The binder covers a surface of a GreA/GreB family elongation factor from Hyphomicrobiales where strands, short stretches of helix and loops meet. Hydrophobic side chains lie there among arginines, acidic residues and small polar groups.

The target sequence: MTNLHDQPSIVISSNDYDQLERLAVTRLRSNPSTARVLADELDRATILPREDMARKVVTMHSELTFRDDTTDQTRRMTLVYPGEQDIALGRISVLTPVGAALIGLSEGQSIGWRTPTGERRRLTVLKVHSQPRRRRRIQR

The starting design, a 63-residue helical minibinder: MENFSAEELVRRGKKIAGAWFVDDIHARLGVRPLSEFSDEQLREASESFFYNFVNPENLLKEQ

All structures and changes in binding described here are computed, and none has been measured. Each design is made from the template, meaning the best design so far, and compared with it. The starting design is the first template.

What happens on changing binder aspartate 23 to glutamate and glutamate 57 to aspartate? Asp23, in helix 2, has a backbone hydrogen bond with target Gln73. Glu57, in helix 4, forms a salt bridge with target Arg27 and rests against Ser30.

Result: Predicted affinity decreases, and the template stays. Glu23 keeps the hydrogen bond and pairs with target Arg75, but the shorter Asp57 makes no lasting contact, and binder Ser48 loses its hydrogen bond to target Glu119. These losses may outweigh the new salt bridge.

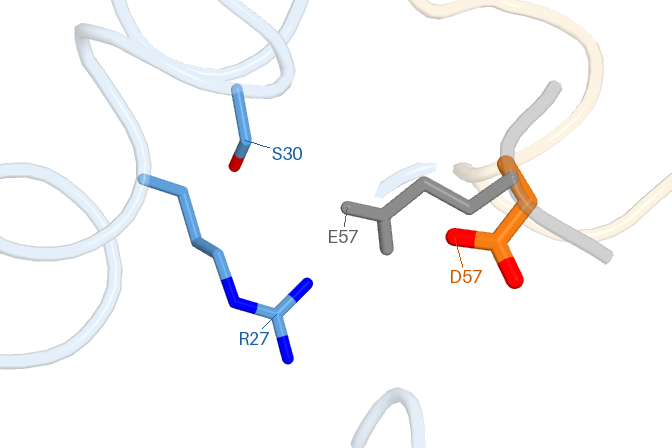
Glutamate 57 to aspartate beside target Arg27 and Ser30, with the old side chain gray, the new one orange and target residues blue. Throughout, dashed lines are the polar contacts of just the one model drawn; the description keeps to bonds found in a majority of the models.

How does helix 3 respond to phenylalanine 49 to isoleucine and phenylalanine 53 to tryptophan? Phe49 only grazes target Ile87, while Phe53 lies against target Val98.

Result: This design is expected to be a far weaker binder. It cannot be placed reliably on the target, so contacts offer no explanation, though tryptophan may be too bulky here.

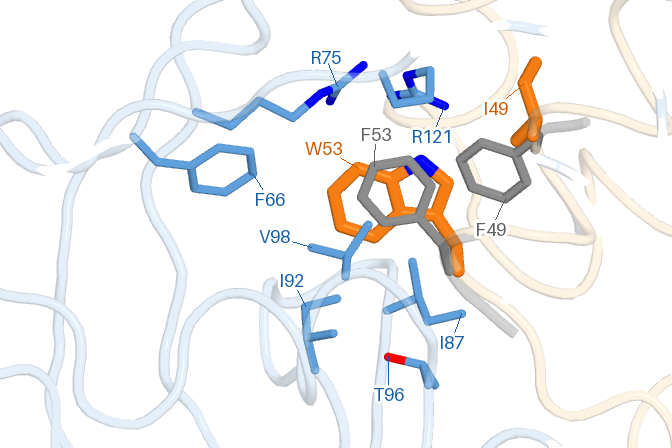
Phenylalanine 53 to tryptophan and phenylalanine 49 to isoleucine, with target Phe66, Ile87, Ile92 and Val98.

What about alanine 17 to glutamate with proline 56 to asparagine? Ala17, in helix 1, sits against target Ile87, and Pro56, in helix 4, brushes target Asn31.

Result: The pair is predicted to destabilize the complex severely, leaving no dependable binding arrangement. A charge pressed against hydrophobic Ile87 could be costly, but neither edit is tested alone.

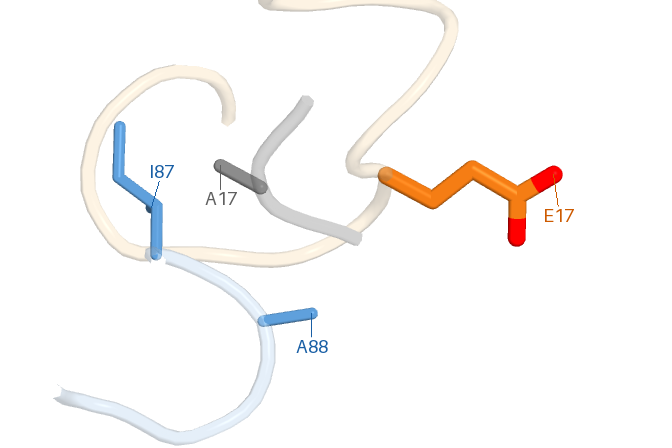
Alanine 17 to glutamate near target Ile87 and Ala88.

What follows from alanine 17 to glycine, glycine 18 to tyrosine, tyrosine 51 to leucine and phenylalanine 53 to leucine? Ala17 meets target Ile87, and the loop residue Gly18 skims target Ala88. In helix 3, Tyr51 covers target Pro97, Thr115 and Pro116, and Phe53 meets Val98.

Result: Predicted affinity decreases sharply, and the binder's position becomes uncertain. The leucines may cover less surface than the rings did, and moving a glycine may disturb the end of helix 1.

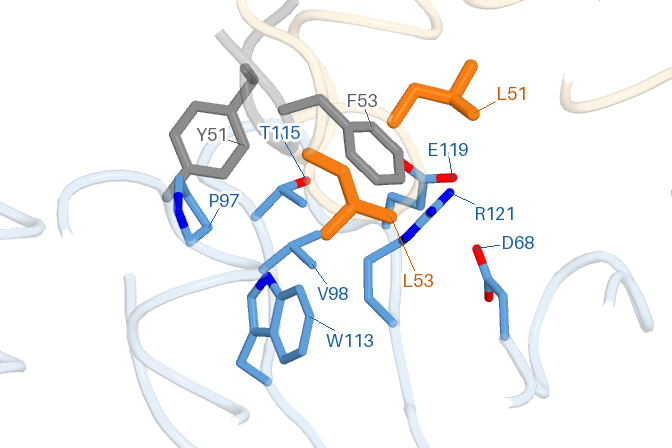
Phenylalanine 53 to leucine and tyrosine 51 to leucine, laid onto the template's pose near target Pro97, Val98, Trp113 and Thr115.

How would alanine 17 to isoleucine and arginine 28 to lysine fare? Ala17 touches target Ile87. Arg28, in helix 2, forms a salt bridge with target Glu119 while lying near the similarly charged Arg121.

Result: A much weaker binder is expected, with no trustworthy model of the complex. Lysine preserves the charge, so crowding by the branched isoleucine is a plausible, unproven cause.

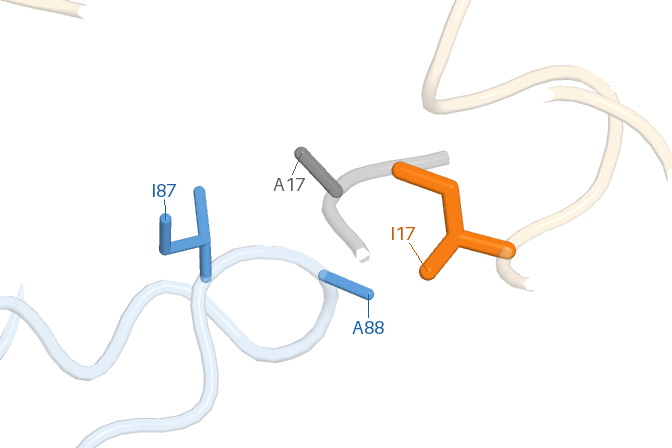
Alanine 17 to isoleucine, laid onto the template's pose beside target Ile87 and Ala88.

What comes of phenylalanine 53 to proline and asparagine 55 to histidine? Phe53 contacts target Val98. Asn55, in the loop after helix 3, lies loosely among target Arg27, Asn31, Gln85, Leu95 and Thr96.

Result: The modelled interface deteriorates greatly, and no clear docking emerges. Proline lacks both the aromatic ring and a backbone amide hydrogen, so it may distort the end of helix 3, although histidine could also contribute.

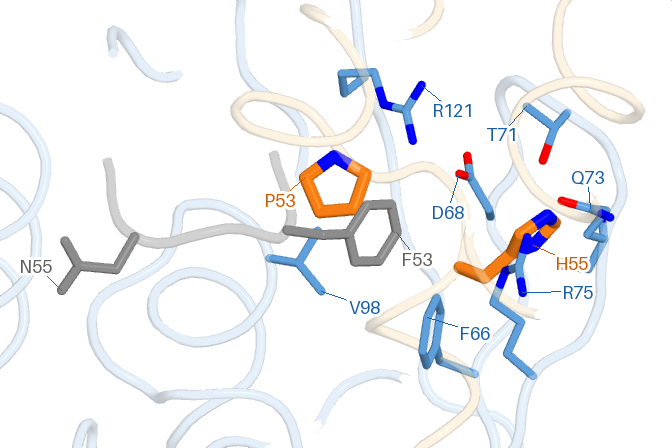
Phenylalanine 53 to proline and asparagine 55 to histidine, laid onto the template's pose with target Phe66, Arg75 and Val98.

What is the effect of alanine 17 to tryptophan with valine 54 to methionine? Ala17 and the loop residue Val54 both lean on target Ile87.

Result: These edits are predicted to destabilize the complex strongly, and the binder has no convincing placement. Enlarging both side chains may leave too little room for Ile87.

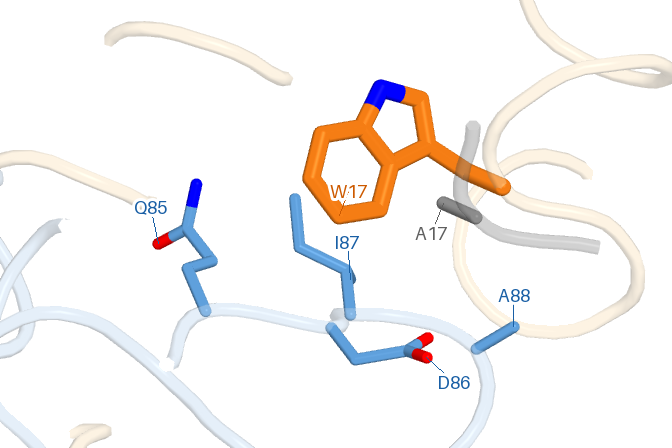
Alanine 17 to tryptophan, laid onto the template's pose by target Gln85, Asp86, Ile87 and Ala88.

Where do tyrosine 51 to asparagine and asparagine 55 to glutamate lead? Tyr51 spreads over target Pro97, Thr115 and Pro116, whereas Asn55 makes only glancing contacts, including with target Arg27 and Leu95.

Result: Predicted affinity is about the same, so the starting design remains the template. Asn51 scarcely reaches Pro97, but Glu55 forms a salt bridge with target Arg27, hydrogen bonds to Ser93 and lies against Pro82 and Leu95. A gain at position 55 may offset a loss at 51.

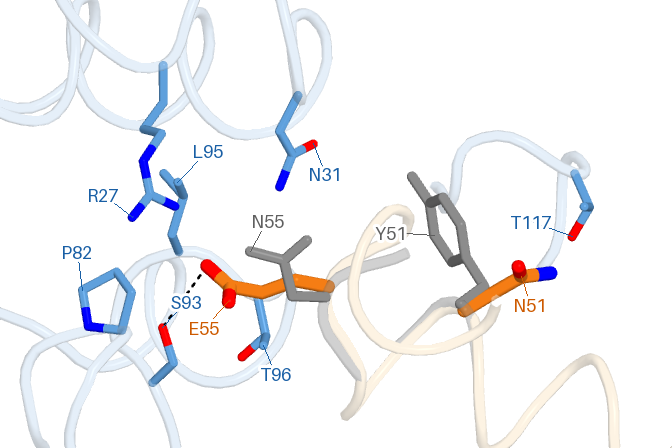
Asparagine 55 to glutamate and tyrosine 51 to asparagine, with target Arg27, Pro82, Ser93 and Leu95.

What if a design combines isoleucine 16 to alanine, aspartate 23 to glutamine, tyrosine 51 to phenylalanine and proline 56 to arginine? Ile16, in helix 1, grazes target Ile87 and Ala88, and Asp23 has its backbone bond with target Gln73. Tyr51 covers the target's Pro97 patch, and Pro56 brushes Asn31.

Result: The design is expected to be a far weaker binder. Its placement is too uncertain for contacts to show which edit matters.

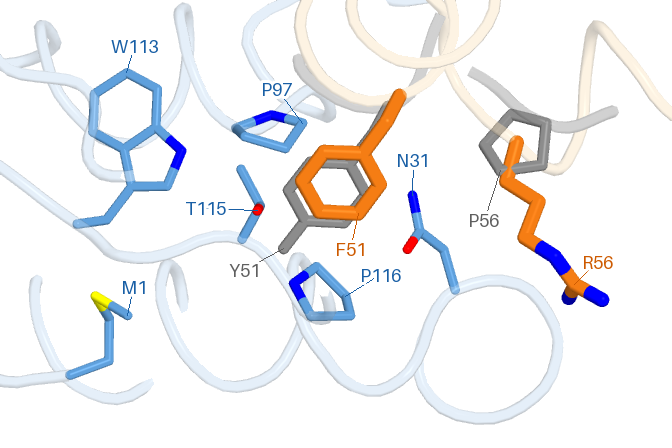
Tyrosine 51 to phenylalanine and proline 56 to arginine, with target Asn31, Pro97, Trp113 and Pro116.

What does asparagine 55 to methionine do alone? The short, polar Asn55 only just reaches target Arg27, Asn31, Gln85, Leu95 and Thr96.

Result: The modelled interface improves, and this design becomes the template. Met55 settles against target Pro82, Gln85, Ser93 and Leu95. Its longer, flexible, nonpolar side chain probably fills a partly hydrophobic site that asparagine left open. With no other edit present, the gain belongs to this one.

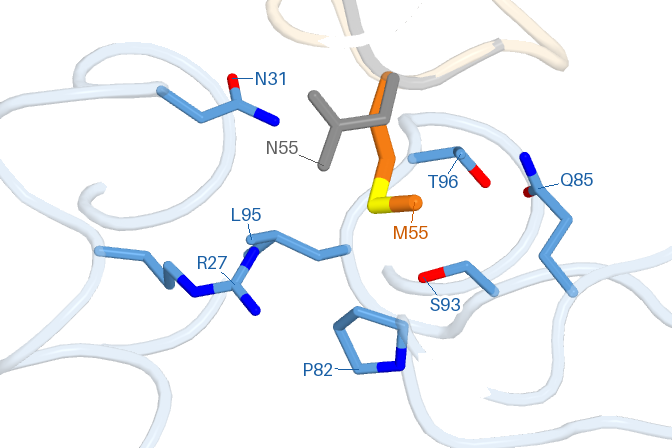
Asparagine 55 to methionine among target Pro82, Gln85, Ser93 and Leu95.

How does this template take tryptophan 20 to phenylalanine, phenylalanine 53 to glutamine, methionine 55 to leucine and glutamate 57 to serine? Trp20, in helix 2, contacts target Phe66, Arg75, Met77, Ile87, Gly90 and Ile92. Phe53 meets target Val98, Met55 occupies the site by Leu95, and Glu57 pairs with Arg27.

Result: Predicted affinity decreases steeply, with no reliable bound structure. Shrinking one ring, removing another and giving up a charge probably weakens several parts of the interface at once.

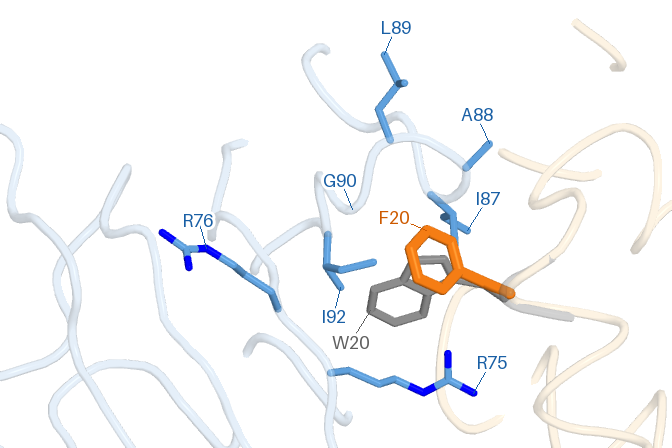
Tryptophan 20 to phenylalanine, laid onto the template's pose near target Arg75, Ile87, Gly90 and Ile92.

What happens with asparagine 52 to aspartate and methionine 55 to glutamate? Asn52, in helix 3, bonds backbone to backbone with target Val98, hydrogen bonds to Trp113 and rests on Arg121. Met55 touches target Pro82, Gln85, Ser93 and Leu95.

Result: Predicted affinity hardly moves, and the template is kept. Asp52 forms a salt bridge with target Arg121, and Glu55 with target Arg27. However, Asp52 sits near the target's negative Asp68, and binder Arg28 loses its bridge to Glu119, so gains and costs may cancel.

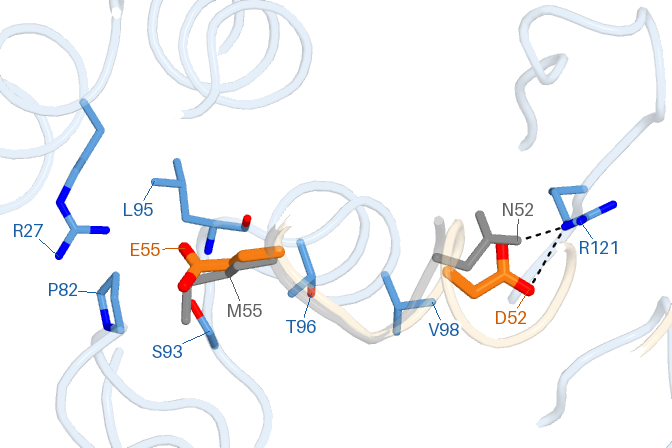
Asparagine 52 to aspartate and methionine 55 to glutamate, with target Arg27, Leu95, Val98 and Arg121.

And asparagine 52 to leucine with asparagine 58 to glutamate? Asn52 lies among target Val98, Trp113 and Arg121, while Asn58, in helix 4, lightly touches target Gln85.

Result: The pair is predicted to stabilize the complex, and both edits enter the template. Leu52 keeps the backbone bond and nestles against Val98, Trp113 and Arg121, while Glu58 hydrogen bonds to Gln85. Binder Tyr51 now hydrogen bonds to Trp113, and Phe53 reaches target Phe66. Leucine plausibly suits its largely nonpolar surroundings, but the credit cannot be divided between the edits.

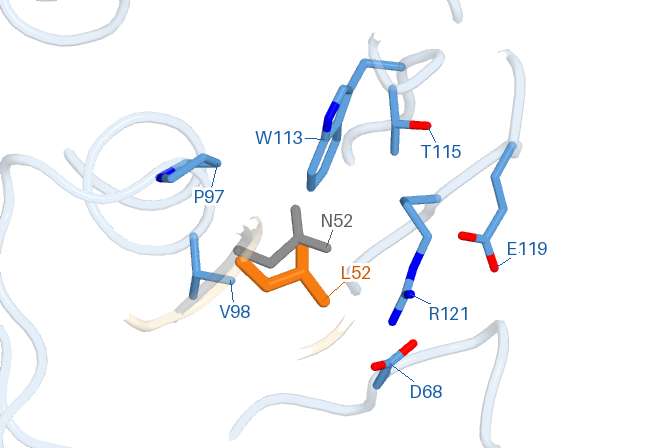
Asparagine 52 to leucine beside target Val98, Trp113 and Arg121.

What does tryptophan 20 to phenylalanine do by itself? In this template, Trp20 lies against target Arg75, Met77, Ile87, Gly90 and Ile92. It also has a backbone hydrogen bond with Arg75 and donates a hydrogen bond to the backbone of Ile87.

Result: The modelled interface deteriorates greatly, so Trp20 stays. Phe20 still meets Arg75, Ile87 and Ile92, but loses Met77, Gly90 and the hydrogen bond to Ile87. The site appears to need tryptophan's broad ring, its ring NH, or both.

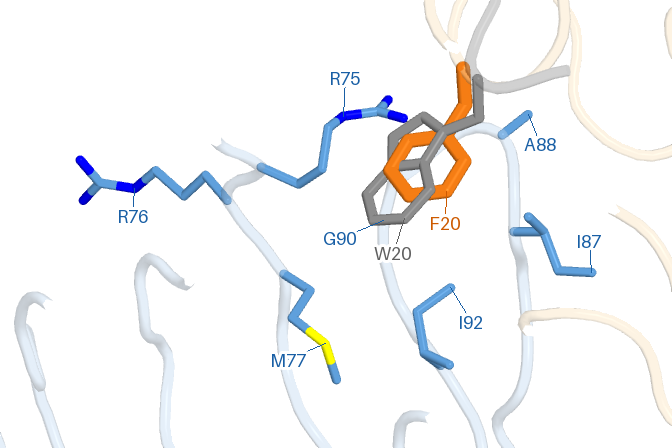
Tryptophan 20 to phenylalanine among target Arg75, Met77, Ile87, Gly90 and Ile92.

What should we expect from alanine 19 to aspartate, glutamate 40 to serine, proline 56 to glutamate and glutamate 57 to aspartate? Ala19 in helix 2 and Glu40 in helix 3 make no consistent target contact. Pro56 now rests on target Asn31, and Glu57 pairs with target Arg27.

Result: This design is expected to be a stronger binder, and all four edits are carried forward. Glu56 has a backbone hydrogen bond with Asn31 and bonds to both the backbones and side chains of target Ser33 and Thr34. Asp57 keeps the Arg27 bridge and touches Ser30 and Asn31, while binder Glu58 lets go of Gln85. A carboxylate suits the exposed amides near the start of a helix, which may explain the gain. Asp19 and Ser40 still make no regular contact but could act indirectly.

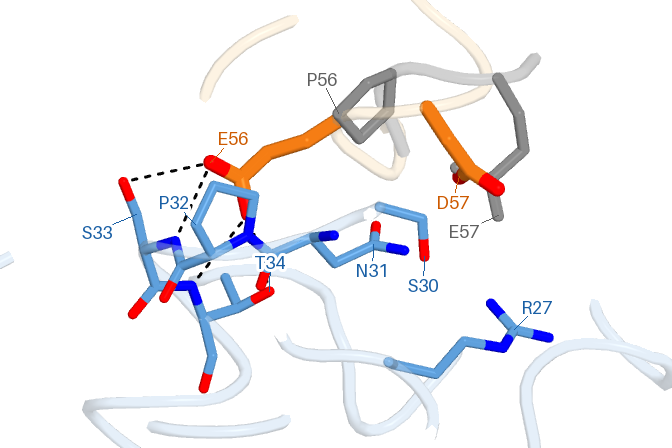
Proline 56 to glutamate and glutamate 57 to aspartate, with target Arg27, Asn31, Ser33 and Thr34.

How do tryptophan 20 to methionine, aspartate 24 to threonine, alanine 27 to leucine and valine 54 to asparagine play out? In helix 2, Trp20 occupies the site by target Met77 and Ile92, Asp24 lies near the like charge of target Asp68, and Ala27 meets Gln73. Val54 skims target Gln85, Ile87 and Thr96.

Result: A large decrease in affinity is predicted, and the binding arrangement is unresolved. Losing tryptophan is a likely contributor, given the outcome with phenylalanine alone.

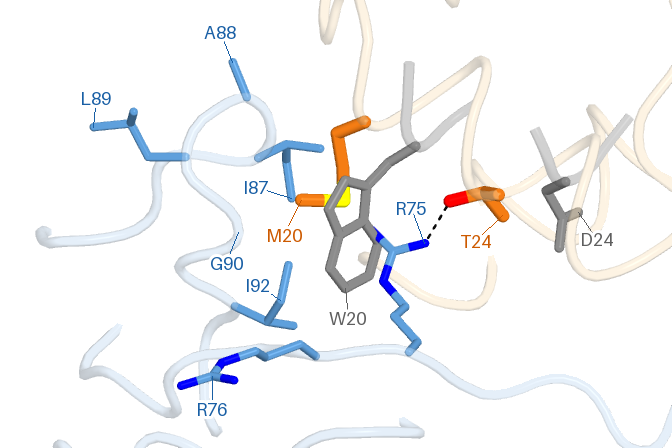
Tryptophan 20 to methionine and aspartate 24 to threonine, with target Arg75, Ile87 and Ile92.

What about leucine 52 to isoleucine? Leu52 touches target Val98, Trp113 and Arg121 and shares a backbone hydrogen bond with Val98.

Result: The modelled interface is about as good as before, and the template keeps leucine. Ile52 makes the same contacts, suggesting that this site accepts either branching pattern.

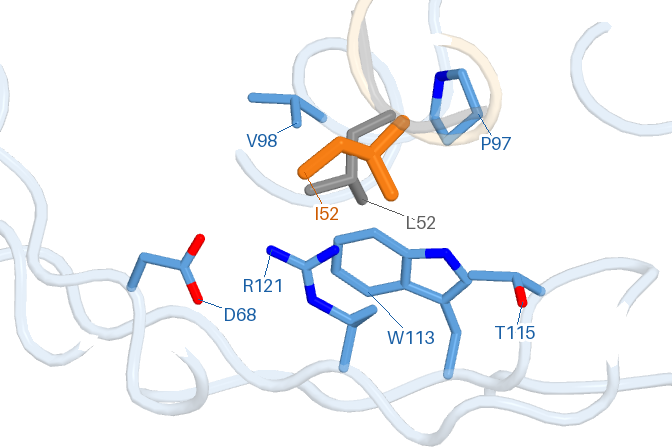
Leucine 52 to isoleucine near target Val98, Trp113 and Arg121.

What follows from leucine 52 to aspartate with glutamate 56 to proline? Leu52 sits against target Val98, Trp113 and Arg121, and Glu56 hydrogen bonds with target Asn31, Ser33 and Thr34.

Result: A weaker binder is expected, and the template stands. Asp52 gains a salt bridge to Arg121 but leaves Trp113 and lies near the target's negative Asp68, while binder Arg28 again loses Glu119. Pro56 merely rests on Asn31. Since Asp52 earlier appeared in a design with little net change, the lost bonds at position 56 may matter more, though neither edit is isolated.

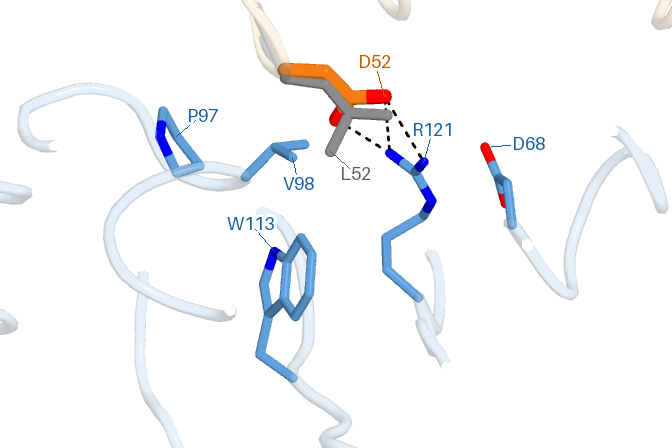
Leucine 52 to aspartate near target Asp68, Val98, Trp113 and Arg121.

The best design overall carries alanine 19 to aspartate, glutamate 40 to serine, asparagine 52 to leucine, asparagine 55 to methionine, proline 56 to glutamate, glutamate 57 to aspartate and asparagine 58 to glutamate. It is expected to be a far stronger binder than the start, and its interface is modelled with confidence.

Its sequence: MENFSAEELVRRGKKIAGDWFVDDIHARLGVRPLSEFSDSQLREASESFFYLFVMEDELLKEQ

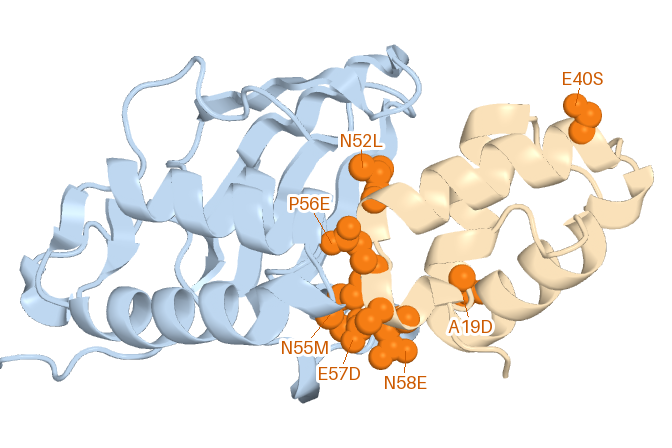
The whole final complex, with the target pale blue, the binder pale orange and side chains that differ from the start as orange spheres.

Against this target, the predictions favor tryptophan at binder position 20, covering target Arg75, Met77, Ile87, Gly90 and Ile92, where even phenylalanine falls far short. They favor methionine over asparagine at 55, against target Pro82 and Leu95, with glutamate a possible alternative. At 52, leucine or isoleucine suits target Val98 and Trp113 while preserving the backbone hydrogen bond.

On the less direct evidence of combined edits, they favor glutamate at 56 facing target Ser33 and Thr34, an acidic residue at 57 that reaches target Arg27, alanine at 17 against target Ile87, and phenylalanine at 53 among target Phe66, Ile92 and Val98. Binder Tyr51 covers useful surface but appears replaceable when contacts are gained elsewhere. The predictions argue against replacing Ala17, Trp20 or Phe53, since every design that does so fares far worse, and they show no benefit from trading nonpolar packing for salt bridges at 52 and 55.